# Shaping a minibinder for the mRNA interferase MazF

Target, MazF: MTGDYGYSRGEVFRIKAPRDQRGHEQDGTRYAVIVQANHLLSLSTVLVAPTSTSSRETDFRPEVEVRGKTTRVLVEQTRAVDPGRLGESVGWLTGPEMAAVDQALKDVLGLP

Starting binder: HMTREERRRAREEFLVAFTEYYDSVRDLLERYERHGDPDDPETRRIIRLAREDLEAAGAIIELLEEALRNM

Folding the sequences together gives this model.
Amino acid sequence: MTGDYGYSRGEVFRIKAPRDQRGHEQDGTRYAVIVQANHLLSLSTVLVAPTSTSSRETDFRPEVEVRGKTTRVLVEQTRAVDPGRLGESVGWLTGPEMAAVDQALKDVLGLP
Amino acid sequence: HMTREERRRAREEFLVAFTEYYDSVRDLLERYERHGDPDDPETRRIIRLAREDLEAAGAIIELLEEALRNM
């Protein structure tokens, strides 16, 4: 069990992939990056940006390394998820990686 | 470069995400205000942080709504 209330911005978690009604596992993102910074993470839903190795390459999807593999953070698909969907912590984005995610988030929001 | 259509869709999805987060924190705040021990420092801390988060998330929601109206 992960430590209660220990999620941190930039921490990468395995997240359970939804299973469609045909029994297919959806191809796609199995990791998500925590993009909020507050001490309420385990008491409320948490804002995460999923990652995907199969995503279209674009300027607003920063490339990061997760478990030794290059992937992309889909900042435009940031979503609120129940903490119970977060699995193991698999690492942290580096400072430069998180800065790129921050810039992409600002671009989507229209902030300087 | 993000296209105008890609940006609109991203802002719509952000609005959904921030609204869901806002609602979750609002529900947390209501529970703590109704049932929390006001003499417990951790209860007071959670209430303060929840109020700050609602203000911040609310401001982002308003910004997104305005941006979408102008697209």

All structures and outcomes here are computed predictions, and none comes from a binding experiment.

## The middle of helix 1

Is the E13N/F14L candidate predicted to bind more strongly or more weakly than the starting design?

Result: Far more strongly, in the prediction. It becomes the parent, the best design so far, on which new mutations are made. Binder Glu13 only grazes target Glu76 and Thr78, whereas Asn13 hydrogen-bonds to both backbones and may relieve repulsion from Glu76. Binder Leu14 retains just target Thr78 and Val108 from the broader patch that Phe14 covers. Neither mutation can be credited alone.

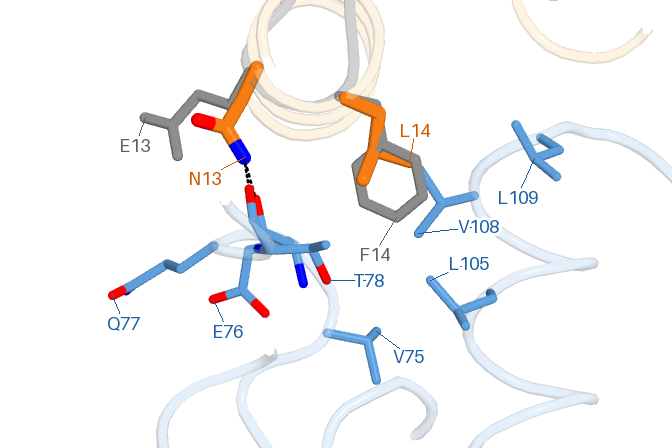
E13N/F14L near target Glu76, Thr78 and Val108, with old side chains gray, new ones orange and target residues blue. Here and below, any dashes link polar atoms that lie close in one sampled model; a bond that most other predictions lack is treated as absent in the text.

Would you keep the Y21T/S24N candidate or drop it?

Result: Drop it; predicted binding suffers. The ring of binder Tyr21 lies against target Gln36, Thr45, Val46 and Leu47, a surface the short threonine hardly reaches. Binder Asn24 still hydrogen-bonds to target Thr45 but lacks serine's packing and backbone bond there.

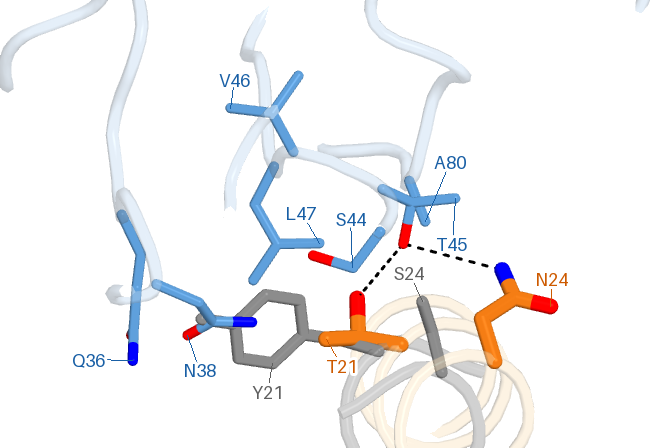
Y21T/S24N beside target Gln36, Thr45, Val46 and Leu47.

What is the expected binding outcome of A17F/D53Y?

Result: Probably greatly diminished binding. In the parent, binder Ala17 rests against target Arg79, and binder Asp53 brushes target His39. The candidate cannot be placed reliably on MazF, so crowding by the new rings is only an inference.

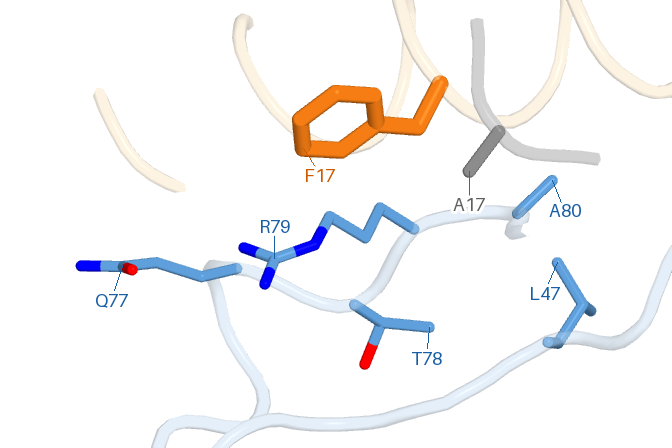
A17F among target Leu47, Thr78, Arg79 and Ala80.

## The flanks of the interface

Which better describes R11Y/L63H: a stronger predicted binder than the parent, or a weaker one?

Result: A stronger one, as modelled, and both mutations carry forward. Binder Arg11 touches target Val108 and bonds to its backbone, while Tyr11 packs against target Leu109 instead. On helix 2, binder His63 preserves leucine's contact with target Leu111 and adds a hydrogen bond to the target's Leu109 backbone, which a hydrocarbon side chain cannot make.

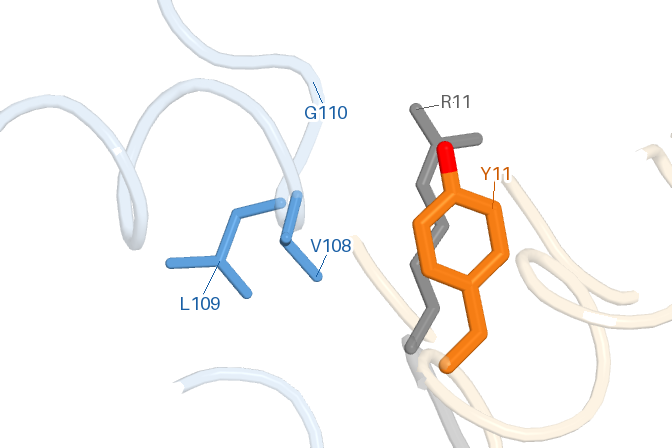
R11Y beside target Val108, Leu109 and Gly110.

Should L28A/E52W be kept or dropped?

Result: Keep it as the new parent; predicted binding improves. Like leucine, binder Ala28 meets target Leu40 and Leu43, but it also reaches Ser44, perhaps because a smaller side chain lets the helix settle closer. Binder Glu52 skims target Asn38, and Trp52 has no lasting partner, so contacts do not explain any contribution from it.

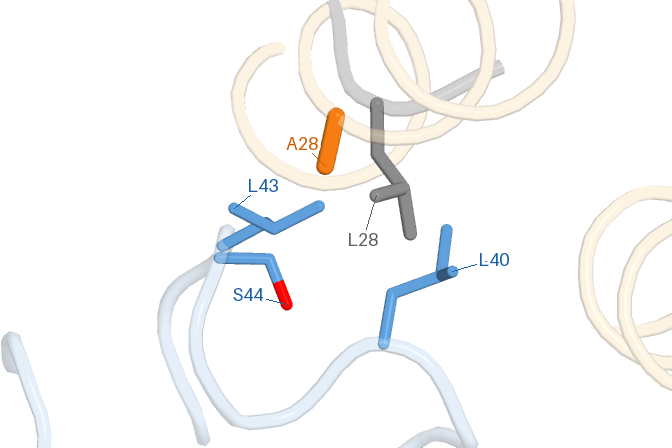
L28A facing target Leu40, Leu43 and Ser44.

What binding outcome do you expect from Y11W/A28L?

Result: Probably diminished binding. Binder Trp11 exchanges packing against target Leu109 for a hydrogen bond to the target's Val108 backbone. Restoring binder Leu28 gives up target Ser44, which fits a preference for alanine, although either mutation could be responsible.

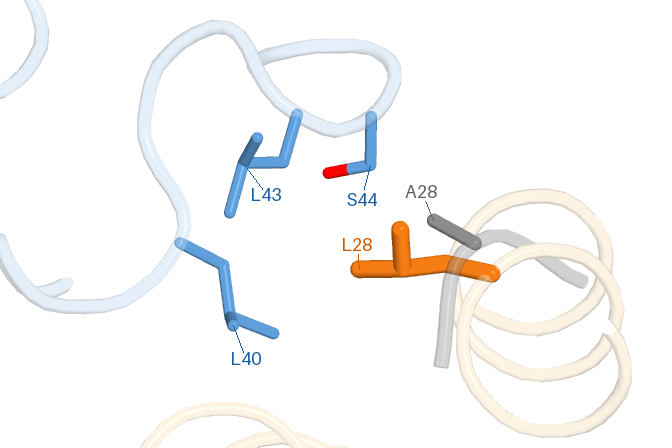
A28L facing target Leu40, Leu43 and Ser44.

## Along helix 1 to the binder's N-terminus

Is N13D/S24E predicted to be a stronger or a weaker binder than the parent?

Result: A far weaker one, by prediction, with no dependable bound arrangement. In the parent, binder Asn13 bonds to the backbones of target Glu76 and Thr78, and binder Ser24 bonds to target Thr45. Carboxylates cannot donate hydrogen bonds, so both links plausibly suffer.

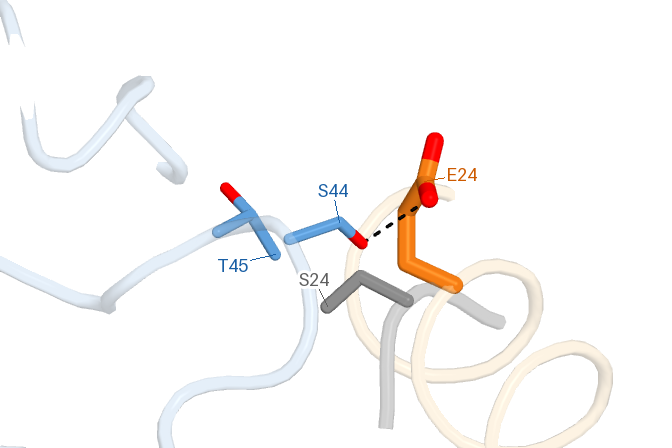
S24E beside target Ser44 and Thr45.

Would you keep or drop Y11I/V25S?

Result: Drop it; modelled binding weakens. Binder Ile11 loses tyrosine's packing against target Leu109 and only skims Val108. Binder position 25 makes slight contact as either valine or serine, so the loss at position 11 seems the likelier cause.

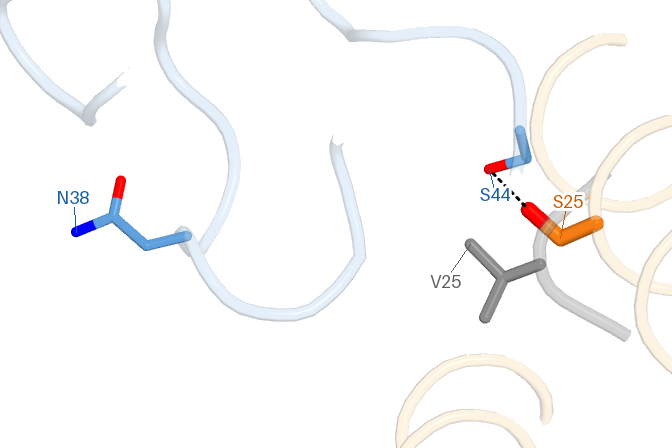
V25S near target Asn38 and Ser44.

What is M2E/E6A expected to do to binding?

Result: Probably diminish it sharply. Binder Met2 spans target Phe60 and Val108, while Glu2 keeps only Phe60 and brings charge to a nonpolar surface. Binder Ala6 loses glutamate's faint touch on that ring. Farther away, binder Leu14 and Tyr21 lose target Thr78 and Val46 respectively, suggesting that the helix shifts.

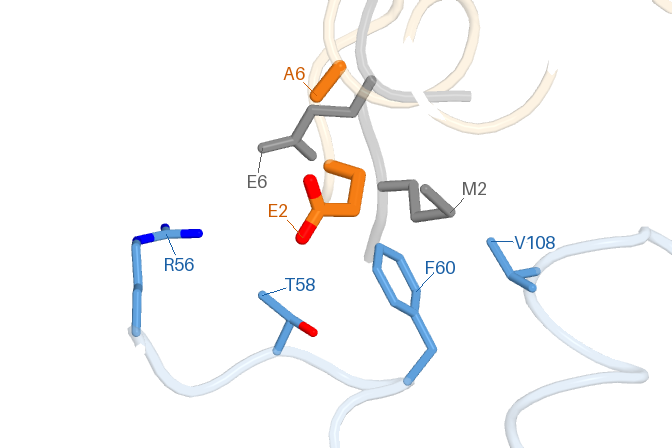
M2E/E6A near target Arg56, Phe60 and Val108.

## Around the target's Leu40 loop, Leu47 and tail

Which better describes Y32T/D53E: stronger predicted binding than the parent, or weaker?

Result: Neither; predicted binding is about the same, and the parent stays. Binder Glu53 turns aspartate's glancing contacts into hydrogen bonds with target Gln36 and Asn38, while binder Thr32 gives up tyrosine's packing against target Leu40. The gain and loss may cancel.

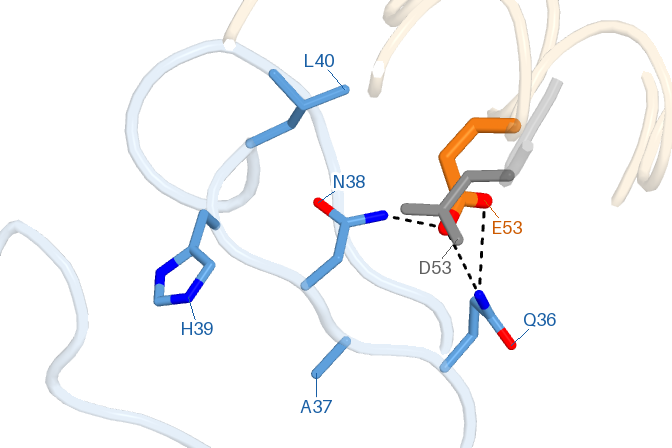
D53E beside target Gln36, Asn38 and His39.

Is V25T/H63I a candidate to keep or to drop?

Result: Drop it; computed binding suffers. The side chain of binder Ile63 cannot reproduce histidine's hydrogen bond to the target's Leu109 backbone, and it scarcely meets target Leu111. Binder Thr25 stays as peripheral as valine, which suggests position 63 matters more.

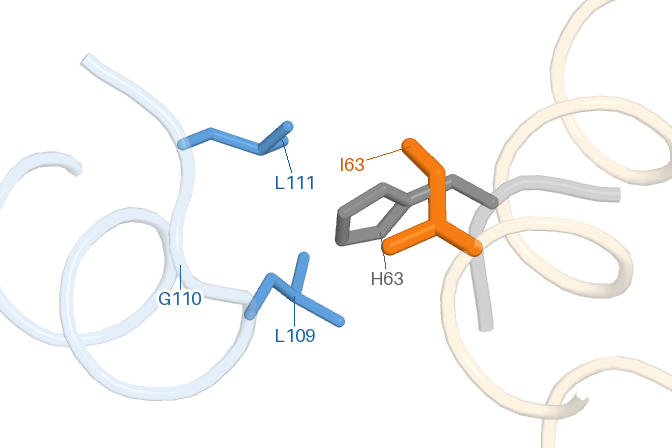
H63I beside target Leu109, Gly110 and Leu111.

What is the expected outcome for binding with F18H/Y32W?

Result: Probably much weaker binding. Binder His18 still contacts target Leu47, and binder Trp32 meets target Leu43 in place of Leu40. These contacts hardly explain so large a drop, though a polar imidazole may suit the target's leucine less well than a phenyl ring does.

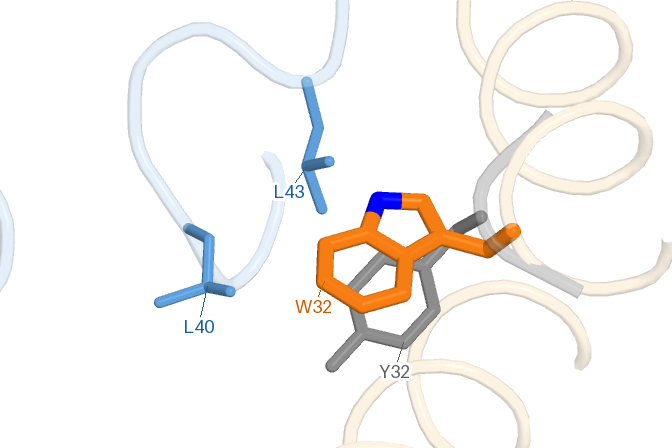
Y32W near target Leu40 and Leu43.

## The binding face of helix 1 and its neighbours

Would you expect A17D/A28I to bind more strongly or more weakly than the parent?

Result: Far more weakly, according to a prediction that finds no trustworthy placement. Both binder alanines sit directly against the target, Ala17 at Arg79 and Ala28 at the Leu40 loop. Aspartate might seem a natural partner for arginine, but both candidates that enlarge position 17 fare badly. Space may be limited there, although each carries a second mutation.

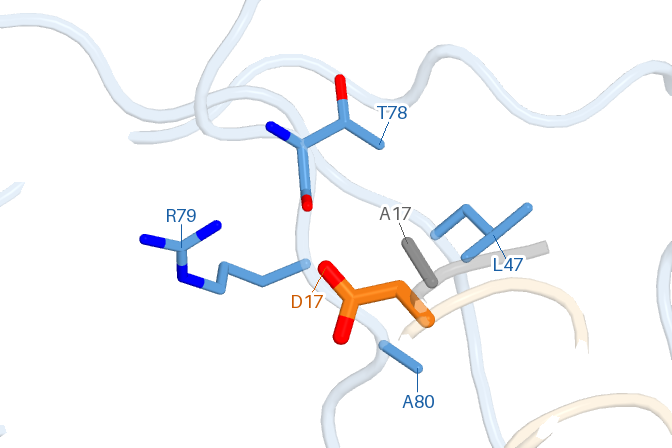
A17D among target Leu47, Thr78, Arg79 and Ala80.

Would you carry M2F/N13D forward or drop it?

Result: Drop it; predicted binding declines. Binder Phe2 keeps target Phe60 but loses methionine's contact with Val108. Binder Asp13 holds none of asparagine's contacts with target Glu76, Gln77 and Thr78. Since the two side chains are similar in size, the missing donor or added charge probably matters.

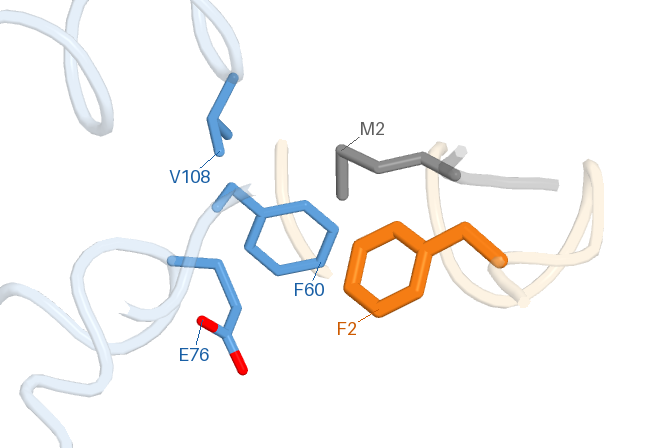
M2F near target Phe60, Glu76 and Val108.

What binding outcome is expected for F18W/I46M?

Result: Probably a large loss of binding. Binder Trp18 keeps target Leu47 and adds Leu105, but binder Leu14 loses target Val108, so the larger ring may disturb nearby packing. Binder Met46, like isoleucine, only brushes target His39 and Leu40. The size of the drop is not evident from the contacts.

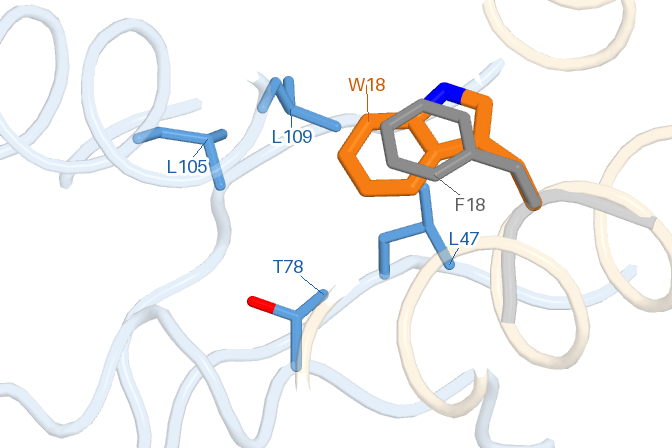
F18W among target Leu47, Thr78, Leu105 and Leu109.

Which fits A28L/D53E: a stronger predicted binder than the parent, or a weaker one?

Result: A weaker one, as computed. Binder Leu28 again loses target Ser44, and binder Glu53 now leans on target Leu40 without the hydrogen bonds it makes in Y32T/D53E. Binder Leu14 and Tyr21 also shed some packing. Both A28L candidates fall behind, supporting the inference that this position favors a small residue.

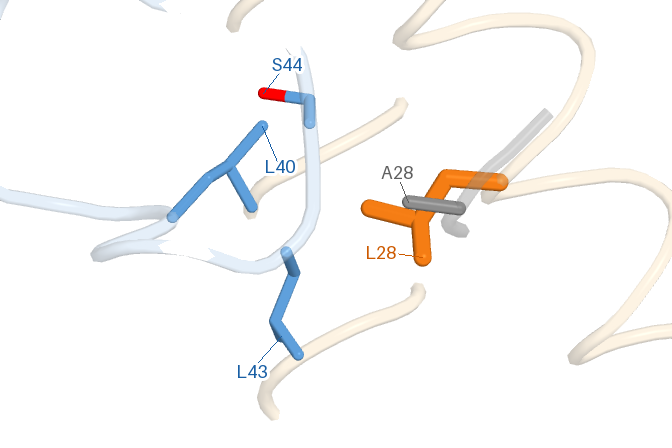
A28L alongside target Leu40, Leu43 and Ser44.

Would you keep Y21L/I46H or drop it?

Result: Drop it; predicted binding suffers greatly. Binder Tyr21 packs against target Gln36 and Thr45 through Leu47 and bonds to the target's Ala37 backbone, whereas Leu21 makes only light contacts. Binder His46 loses isoleucine's marginal touch. Binder Ala17 also parts from target Arg79, and binder Ser24 loses its bond to the target's Thr45 backbone, suggesting that tyrosine helps seat the helix.

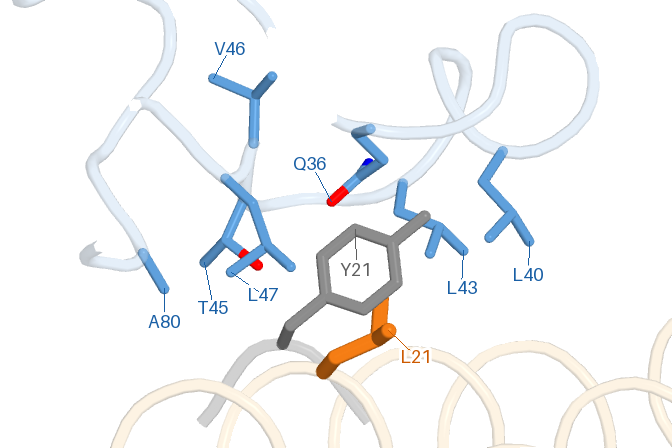
Y21L among target Gln36, Thr45, Val46 and Leu47.

## What MazF wants from a binder

The best design overall carries R11Y/E13N/F14L/L28A/E52W/L63H and is predicted to bind far better than the start.

Its sequence: HMTREERRRAYENLLVAFTEYYDSVRDALERYERHGDPDDPETRRIIRLARWDLEAAGAIIEHLEEALRNM

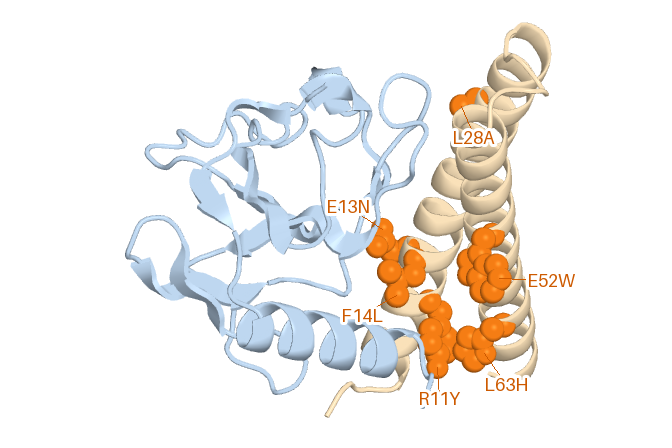
The final complex, with the target pale blue, the binder pale orange and side chains that differ from the start as orange spheres.

Because the mutations come in pairs, preferences at single positions are inferences. Helix 1 carries most of the interface. At its centre, the predictions favor binder Tyr21 for broad packing and a backbone hydrogen bond, Phe18 against target Leu47, and binder Leu14 against target Thr78, Val108 and Leu109. They also favor small side chains at binder positions 17 and 28, and neutral hydrogen-bond donors at 13 and 24, namely asparagine and serine.

Toward the edges, the favored pairings are binder Met2 with target Phe60 and Val108, binder Tyr11 with target Leu109, and binder His63 with the target's Leu109 backbone and Leu111.

In the binder, the predictions argue against acidic residues at positions 2, 13, 17 and 24, added bulk at 17 and 28, histidine or tryptophan at 18, and smaller nonaromatic replacements for Tyr21.